# Reading a nanobody interface, one mutation at a time

The target is Regulator of microtubule dynamics protein 1 from Rhodothermus, in a sequence that may be one domain of it.

Target sequence: MRSGKSRLLIVALWLLGAKVGWAQDGLWLAHVDSLWQQGAFEEALALLDDSLQRNPNAAELLWRRSRLRVELGLRARDKERRRGLYRLGLEDARAAIAADSLNSRAYVAAAIAAGRLALVSGPRAKVELARQIRAYIDRALALDPNDDIAYHLRGRWRYEVATLSFFERTLVRLIYGGLPDASLEEAAEDFRRALALRERVVHHLELGRTLLRLGDREGAIHELERALALPPTEPDDTTYQAEARRLLARIR

Starting nanobody, with residues counted straight along the chain: QVQLQESGGGLVQAGGSLRLSCAASGRTSSILVMGWFRQAPGKEREFVATIRWSDGSAYYTDSVKGRFTISRDNAKNTVYLQMNSLKPDDTAVYYCAAITDASDGDSMLGWYNYWGQGTQVTVSS

Modelled complex:
């Protein structure tokens, strides 16, 4: 199914694009995106590395390499390699922004890479990265208000801020320069907006998690069951579905 | 895991002084920040003072500046709160708190938080 239908669609788009004189870049990007969907991250990275040697300031290649380096970092066993890949991913996304400051996907890639880097950073760096993440998300949504991933990222950001402990909130406010306020209700609305634009396992999972924290047990069960009902078509969907099962087991 | 034990609370007349201590035990090498919070009857818990473990930088809420001093003894893994010129409004349960590194978490803002059981401070007028 995957190789047959995906290859025919890619070829058809390539042929149609050739009529307008810029189909080659479109076909390369579609091929890279196909490899991503298949989880062939090393192969996709090799193609991007080769193309970026010839065109080092191509924003469409840079933000894609950022996303790929993050995916490789998620799968790395060594902690220093993981941190290094997240840092390189952020550098690529920032280079994409510098190359094209109107590219909404570059800001999304920067927010993702900065979020992953924050996981492995000390408290001051975590808070500085969190401020940058919110700025990247806000810019991405200003440029493209129909990006379901950008709404998901804002929902995740709002969830993280809203669930800070009292001690953490005090330190962020008084010592580390503060963060914009956020609520669990706002996070839930962002995940609903993401779902309205595109249904994904991860959007249902995080809406369910947020509703549980809000005390909406019935709503949380509904969303988590929706996450499990979807076919796992994206590389991390089975991981997200496993998490949805764990949450359901705790509340049933 | 870190355990915190407060001591030094008690009854004191307005204008008096008390010194609170909080000893940390367990996996104390990961401590980043320690501090003091307080909760008066019927009120929300509030920040009093904190100290960064690496360099001893101290931060205070406005109502205690000039009267309270936070300090540390790294060798004993202990934080102190010297409370001078005490006022009846300082009456509260005082809680020691610590934050440790949680860089292996799934959260971009993840820290581990630890709290002591609290020690009562009562300032009579």
């Amino acid at each position: 199914m995957r190789s047959g239908k995906s290859r025919l669609l890619i070829v058809a788009l390539w042929l149609l694009g050739a009529k307008v004189g810029w189909a080659q870049d479109g076909l390369w990007l579609a091929h890279v995106d196909s490899l991503w969907q298949q989880g062939a991250f090393e192969e996709a990275l090799a193609l991007l590395d080769d193309s970026l040697q010839r065109n080092p300031n191509a924003a469409e290649l840079l933000w894609r390499r950022s996303r790929l380096r993050v995916e490789l970092g998620l799968r790395a066993r060594d902690k220093e390699r993981r941190r290094g890949l997240y840092r390189l991913g952020l550098e690529d996304a920032r280079a994409a922004i510098a190359a094209d400051s109107l590219n909404s996907r570059a800001y999304v890639a920067a927010a993702i890479a900065a979020g992953r880097l924050a996981l492995v950073s000390g408290p001051r760096a975590k808070v500085e990265l969190a401020r940058q993440i919110r700025a990247y998300i806000d810019r991405a949504l200003a440029l493209d208000p129909n990006d379901d991933i950008a709404y998901h990222l804002r929902g995740r950001w709002r969830y993280e801020v809203a669930t800070l402990s009292f001690f953490e909130r005090t330190l962020v406010r008084l010592i580390y320069g503060g963060l914009p306020d956020a609520s669990l209700e706002e996070a839930a609305e962002d995940f609903r907006r993401a779902l309205a634009l595109r249904e994904r396992v991860v959007h249902h999972l995080e809406l369910g998690r947020t509703l549980l924290r809000l005390g909406d047990r019935e709503g949380a069960i509904h969303e988590l069951e929706r996450a499990l009902a979807l076919p796992p078509t994206e590389p991390d969907d089975t991981t997200y579905q496993a998490e949805a099962r764990r949450l359901l087991a705790r509340i049933r | 895991q870190v355990q915190l034990q407060e001591s030094g609370g008690g009854l004191v007349q307005a204008g008096g002084s008390l010194r609170l201590s909080c000893a940390a035990s367990g996996r104390t090498s990961s401590i980043l920040v320690m501090g003091w919070f307080r909760q008066a009857p019927g009120k929300e818990r509030e920040f009093v003072a904190t100290i960064r473990w690496s360099d001893g930088s101290a931060y205070y809420t406005d109502s205690v500046k000039g009267r309270f001093t936070i300090s540390r003894d790294n060798a004993k893994n202990t934080v102190y709160l010297q409370m001078n010129s005490l006022k009846p409004d300082d009456t509260a349960v005082y809680y020691c708190a610590a934050i440790t590194d949680a860089s292996d978490g799934d959260s971009m803002l993840g820290w581990y938080n630890y709290w002591g059981q609290g020690t009562q401070v009562t300032v009579s007028s």

All structures and binding effects described here are computed predictions, not experimental findings.

## 1. Isoleucine in place of Trp111

Trp111 sits in CDR3 of the binder. What happens to the parent sequence, here the starting design, when this large aromatic side chain becomes a smaller aliphatic one?

Result: The predicted effect is strongly negative, and the parent sequence stays as it is. In the parent, Trp111 lies against the target's Pro123, Lys126, Val127, Glu168 and Val172, and its backbone hydrogen-bonds to Glu168. With isoleucine the model no longer settles on a reliable placement, so there are no new contacts to compare. A likely reason is that isoleucine is too small to replace so broad an aromatic surface.

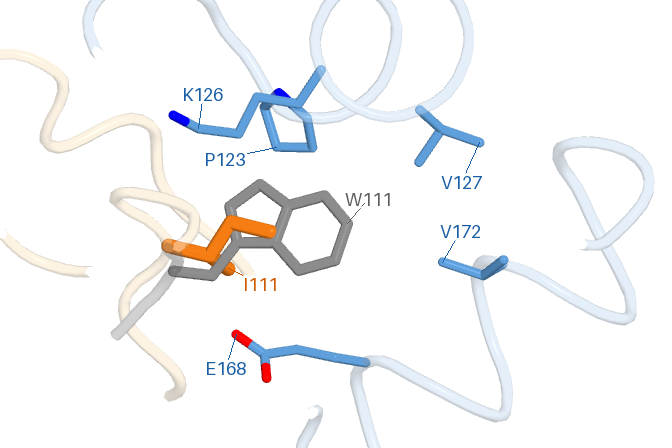
Close-up of isoleucine in place of Trp111, with the old side chain gray, the new one orange and the target's Pro123, Lys126, Val127, Glu168 and Val172 blue. Only one of the repeated predictions is pictured each time, with dashes for its possible hydrogen bonds; the discussion ignores those that don't recur across predictions.

## 2. Tyrosine in place of Ala97 and glutamate in place of Ile99

Both positions are in the binder's CDR3. Can the parent sequence take a bulkier aromatic at one and a negative charge at the other?

Result: This variant is far inferior by the score, and neither mutation is kept. In the parent, Ala97 rests on the target's Phe167, while Ile99 covers Phe167, Glu168 and Leu171. The variant has no dependable predicted pose. Glutamate would put a charge where a greasy side chain sat, close to the target's own Glu168, which may be part of the problem. Because the two mutations come together, their shares cannot be separated.

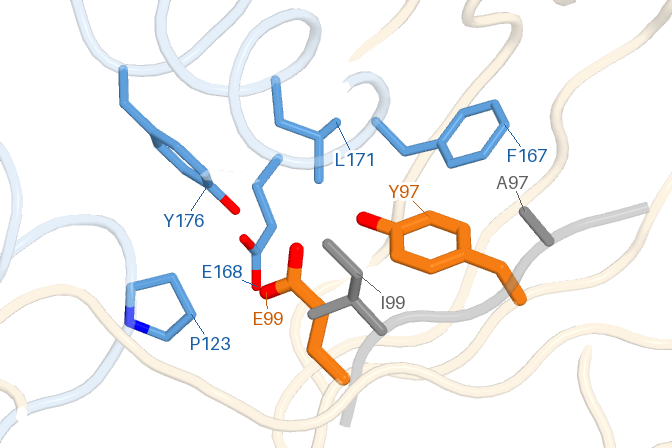
Close-up of glutamate in place of Ile99 and tyrosine in place of Ala97, with the target's Pro123, Phe167, Glu168, Leu171 and Tyr176.

## 3. Glycine in place of Leu109

Leu109 is another CDR3 residue of the binder. How much does the parent sequence depend on its side chain?

Result: The predicted effect is negative, and leucine stays. Leu109 packs against the target's Lys126, Glu160, Val161 and Leu164; glycine makes only a marginal contact with Leu119. Neighbors suffer too: Ser107 loses its hydrogen bond to Glu160, and Met108 loses both its backbone hydrogen bond to Lys126 and its packing on Trp157. The simplest inference is that glycine, having no side chain, cannot fill the space leucine occupied.

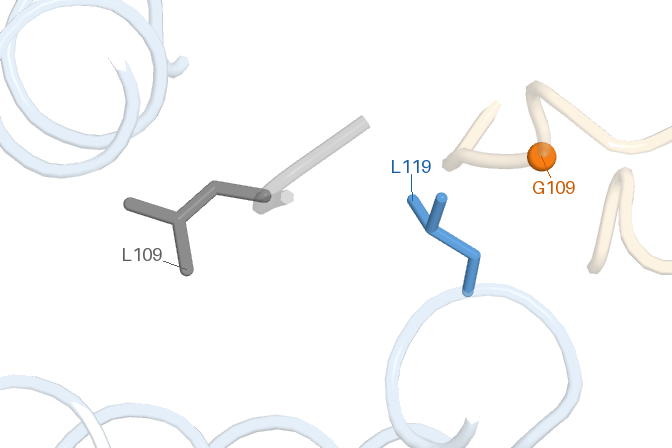
Close-up of glycine in place of Leu109, with the old binder laid onto the new pose and the target's Leu119 drawn.

## 4. Serine in place of Ile99

Position 99 in CDR3 is now changed alone. Does a small polar side chain serve the parent sequence there?

Result: By the score, the variant is far inferior to the parent sequence, which is retained. The isoleucine's packing on the target's Phe167, Glu168 and Leu171 has no reliable counterpart, since the model again fails to place the binder with confidence. Serine is both smaller and more polar, so it probably offers too little hydrophobic surface to Phe167 and Leu171.

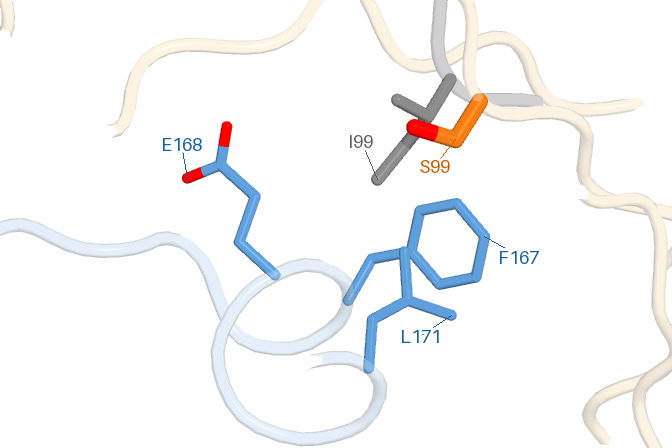
Close-up of serine in place of Ile99, with the target's Phe167, Glu168 and Leu171.

## 5. Aspartate in place of Ser54 and leucine in place of Ile99

Ser54 is in the binder's CDR2 and Ile99 in CDR3. What does the parent sequence gain or lose from a new charge at one and a change of aliphatic shape at the other?

Result: The predicted effect is positive, and both mutations enter the parent sequence. Yet the contacts look unchanged: Leu99 packs on the same target residues as isoleucine did, Phe167, Glu168 and Leu171, and position 54 has no lasting contact with the target before or after. The contacts therefore do not explain the gain, and nothing here shows which mutation brings it.

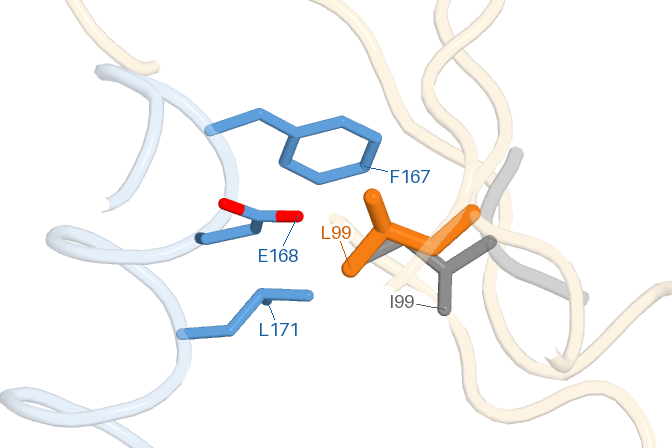
Close-up of leucine in place of Ile99, with the target's Phe167, Glu168 and Leu171.

## 6. Glutamate in place of Arg52

Arg52 lies in the binder's CDR2. What follows when its positive charge is swapped for a negative one?

Result: The variant is superior by the score, and Glu52 joins the parent sequence. Arg52 sits near the target's Arg124, a pairing of like charges. Glu52 instead hydrogen-bonds to the target's Tyr176 and packs on it. Elsewhere, Tyr59 gains a hydrogen bond to Arg124, Asp101 a salt bridge with Lys79, and Met108 a backbone hydrogen bond to Glu160, while Leu99 loses its packing on Glu168 and Trp111 its packing on Leu164. Trading a repulsive charge for a polar partner plausibly accounts for the improvement.

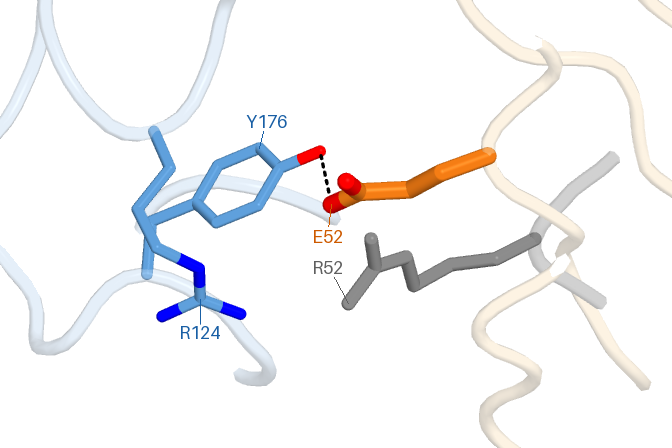
Close-up of glutamate in place of Arg52, with the target's Arg124 and Tyr176.

## 7. Glutamate in place of Asp106

Asp106 is in CDR3 of the binder. Does a slightly longer side chain with the same charge alter the parent sequence's standing?

Result: The predicted effect is neutral, so the parent sequence keeps aspartate. Asp106 has a backbone hydrogen bond to the target's Arg156 and a salt bridge with Arg209, and it also lies near the like-charged Glu243. Glutamate keeps only that last, unfavorable neighbor. Since losing the other two costs nothing visible, they probably contribute little to the predicted binding.

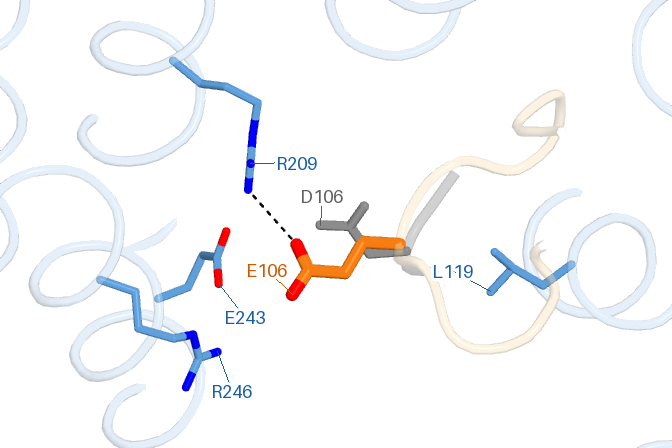
Close-up of glutamate in place of Asp106, with the target's Leu119, Arg209, Glu243 and Arg246.

## 8. Tyrosine in place of Asn113

Asn113 sits toward the end of the binder's CDR3. Can a large aromatic do the work of this compact polar residue?

Result: It is inferior by the score, and asparagine remains. Asn113 hydrogen-bonds to the target's Ser165 and Glu168 and also packs on Glu168. Tyrosine packs on Ser165 and Phe167 but makes neither hydrogen bond, although Trp111 gains packing on Val172. The added aromatic contact apparently does not repay the lost polar ones.

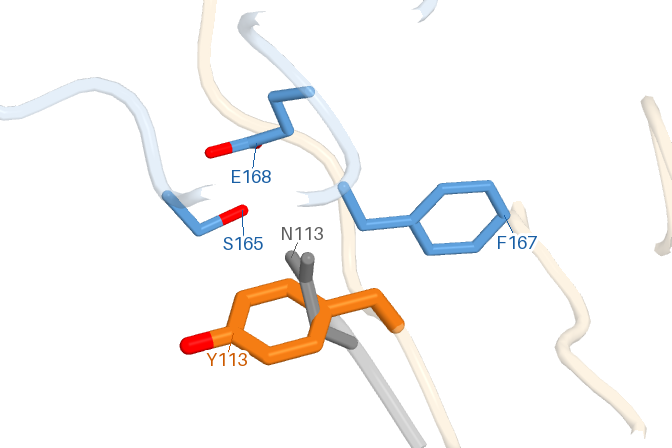
Close-up of tyrosine in place of Asn113, with the target's Ser165, Phe167 and Glu168.

## 9. Isoleucine in place of Asp106

Back at position 106 in CDR3, what if the charge is removed altogether and a hydrophobic side chain takes its place?

Result: The variant is level with the parent sequence, which stays unchanged. Ile106 keeps the backbone hydrogen bond to the target's Arg156 but not the salt bridge with Arg209. Around it, Gly105 gains a backbone hydrogen bond to Arg116, whereas Asp101 loses its salt bridge with Lys79, Ser107 its hydrogen bond to Glu160, and Leu109 its packing on Glu160. The result suggests that a charge at 106 is not essential.

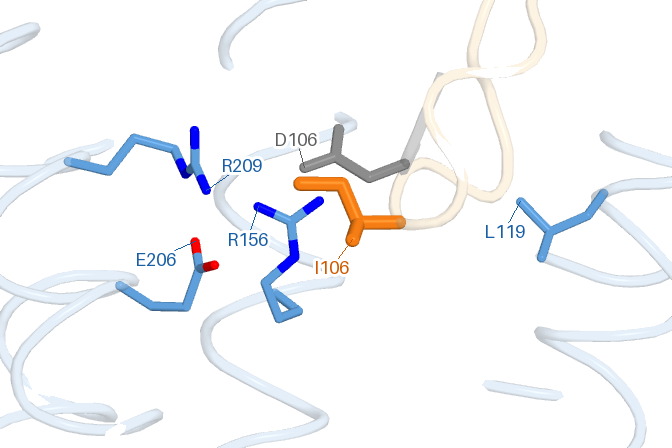
Close-up of isoleucine in place of Asp106, with the target's Leu119, Arg156, Glu206 and Arg209.

## 10. Phenylalanine in place of Leu99 and aspartate in place of Asn113

Both are CDR3 positions of the binder. How does the parent sequence respond to an aromatic at 99 together with a negative charge at 113?

Result: The predicted effect is strongly negative, and neither mutation is adopted. Phe99 actually touches more of the target than Leu99 does, adding Glu168 and Leu171 to Phe167. Asp113 keeps the hydrogen bond to Ser165 and packs on Phe167, but loses the one to Glu168 and now faces that residue with a like charge. Met108 also loses its backbone hydrogen bond to Lys126. Repulsion at Glu168 is a reasonable suspect, though the pair leaves the blame undivided.

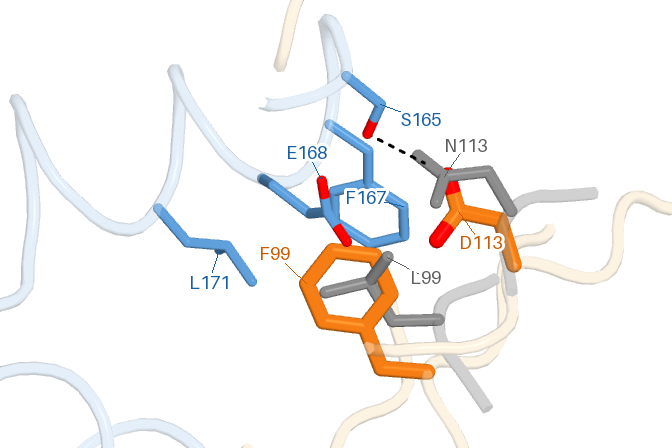
Close-up of phenylalanine in place of Leu99 and aspartate in place of Asn113, with the target's Ser165, Phe167, Glu168 and Leu171.

## 11. Arginine in place of Trp111

Position 111 in CDR3 returns, this time with a long, positively charged side chain. Can it stand in for tryptophan?

Result: The variant is inferior by the score, and Trp111 stays in the parent sequence. Tryptophan packs on the target's Pro123, Lys126 and Glu168; arginine just grazes Glu168. Leu109 loses its backbone hydrogen bond to Glu160 and its packing there, and Asn113 its hydrogen bond to Glu168, with only Leu99's renewed packing on Glu168 in return. The loss of broad aromatic packing is the likeliest cause.

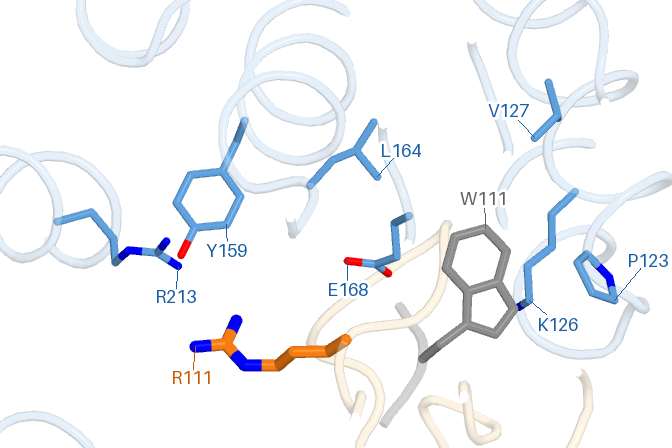
Close-up of arginine in place of Trp111, with the target's Pro123, Lys126, Val127, Tyr159, Leu164, Glu168 and Arg213.

## 12. Aspartate in place of Ser107

Ser107 is a small polar residue in the binder's CDR3. What does a negative charge do there?

Result: No predicted change results, and the parent sequence keeps serine. Ser107 hydrogen-bonds to the target's Glu160. Asp107 forms a salt bridge with Arg156 instead, but packs on Glu160 as a like charge. Asp106 also loses its backbone hydrogen bond to Arg156, and Leu109 its packing on Glu160. Attraction to one target residue and repulsion from another may roughly cancel.

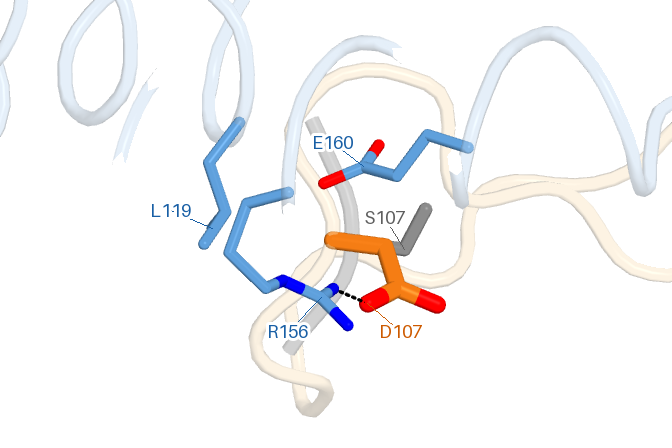
Close-up of aspartate in place of Ser107, with the target's Leu119, Arg156 and Glu160.

## 13. Valine in place of Glu52

Glu52, in CDR2, is one of the mutations already carried forward. Would an uncharged, aliphatic side chain do as well?

Result: This variant is far inferior by the score, so glutamate remains. Valine makes no steady contact with the target, giving up the hydrogen bond to Tyr176 and the packing on it. Asp101 loses its salt bridge with Lys79, while Leu99 gains packing on Glu168 and Trp111 on Leu164. Valine has no like charge to set against Arg124 either, so avoiding that clash is evidently not enough; the polar contact with Tyr176 seems to matter.

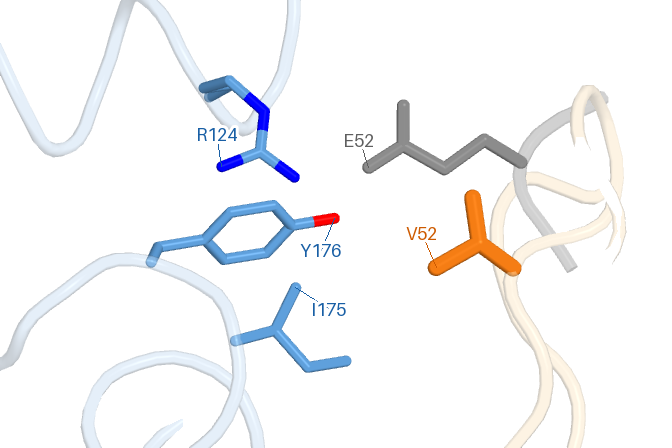
Close-up of valine in place of Glu52, with the target's Arg124, Ile175 and Tyr176.

## 14. Glycine in place of Tyr59

Tyr59 is a CDR2 residue of the binder. What does removing its whole side chain do to the parent sequence?

Result: The predicted effect is negligible, and tyrosine is kept. Tyr59 hydrogen-bonds to the target's Arg124 and packs on Ile175, which glycine scarcely reaches. Thr50 gains packing on Ile175 and Leu99 on Glu168, while Asp106 loses its backbone hydrogen bond to Arg156. The contacts gained by neighbors may compensate for the missing ring.

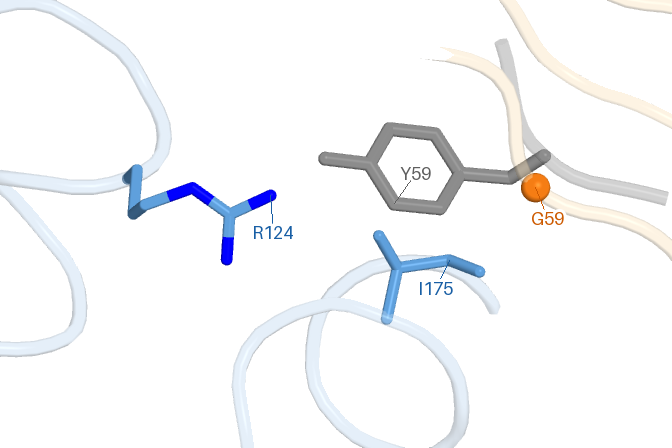
Close-up of glycine in place of Tyr59, with the target's Arg124 and Ile175.

## 15. Leucine in place of Gly105

Gly105 lies in CDR3 of the binder. Does the parent sequence benefit from a hydrophobic side chain here?

Result: The predicted effect is positive, and Leu105 enters the parent sequence. Its own contact is no fuller than before: glycine and leucine alike only skim the target's Leu119. Nearby, Asp106 gains a salt bridge with Arg116, but Asp101 loses its salt bridge with Lys79 and Leu109 its packing on Glu160. These mixed changes leave the gain unexplained.

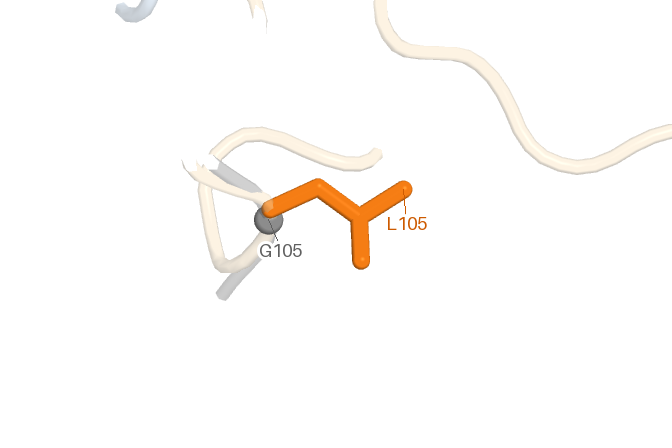
Close-up of leucine in place of Gly105, where no target residue is close enough to be drawn.

## 16. Asparagine in place of Asp106

With Leu105 now next door, does position 106 in CDR3 need its negative charge?

Result: The variant matches the parent sequence, which is left as it stands. Asp106 forms a salt bridge with the target's Arg116 and a backbone hydrogen bond to Arg156. Asn106 keeps a hydrogen bond to Arg116 but not the bond to Arg156. A neutral polar partner for Arg116 seems to serve about as well as a charged one.

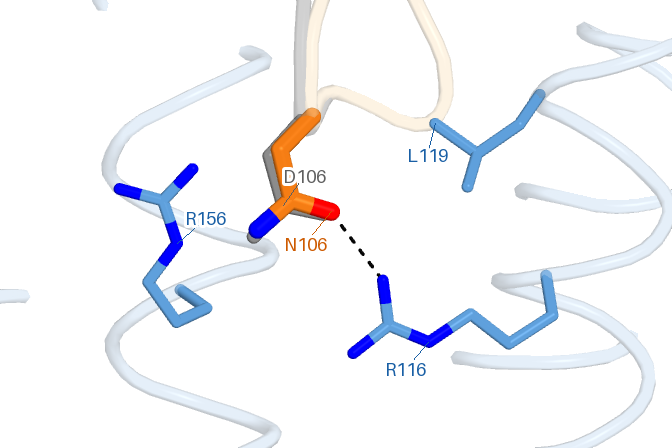
Close-up of asparagine in place of Asp106, with the target's Arg116, Leu119 and Arg156.

## The final design

The overall best is the parent sequence after trial 15, carrying Glu52, Asp54, Leu99 and Leu105. It is far superior to the starting design by the score, with a confidently predicted interface.

Final nanobody sequence: QVQLQESGGGLVQAGGSLRLSCAASGRTSSILVMGWFRQAPGKEREFVATIEWDDGSAYYTDSVKGRFTISRDNAKNTVYLQMNSLKPDDTAVYYCAALTDASDLDSMLGWYNYWGQGTQVTVSS

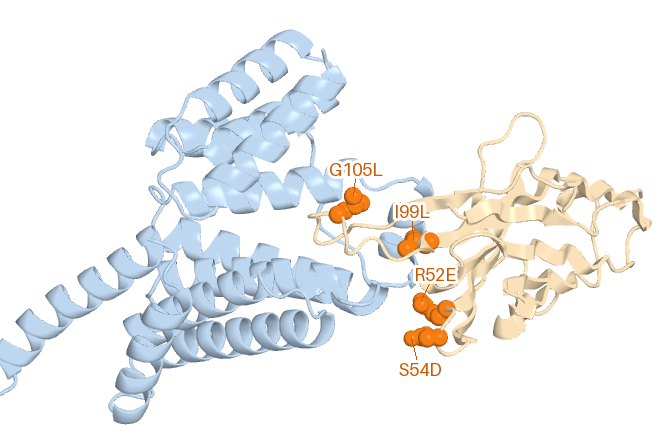
The whole final complex, with the target pale blue, the binder pale orange and the side chains that differ from the start shown as orange spheres.

## What this target wants from a binder

The predictions favor a hydrophobic core with well-placed polar contacts around it. At position 111 they favor tryptophan, spread over the target's Pro123, Lys126 and Glu168; neither isoleucine nor arginine replaces it. Position 109 wants leucine's bulk rather than glycine. Position 99 wants an aliphatic side chain against Phe167: serine alone fails badly, while glutamate and phenylalanine were tried only alongside other mutations, so their own effects remain open.

Polar residues earn their place where they find a partner. Glutamate at 52 suits Tyr176 better than arginine or valine does. Asparagine at 113 suits Ser165 and Glu168 better than tyrosine; aspartate there risks repulsion from Glu168, though it was never tested alone.

Other positions look forgiving. Position 106 accepts glutamate, isoleucine or asparagine, 107 accepts aspartate, and 59 accepts even glycine, all without a clear predicted change. Leucine at 105 is favored for reasons the contacts do not reveal, and the benefit of Asp54 and Leu99 is known only for the pair. The predictions therefore advise against shrinking the hydrophobic core or placing a charge beside a like charge with nothing to offset it.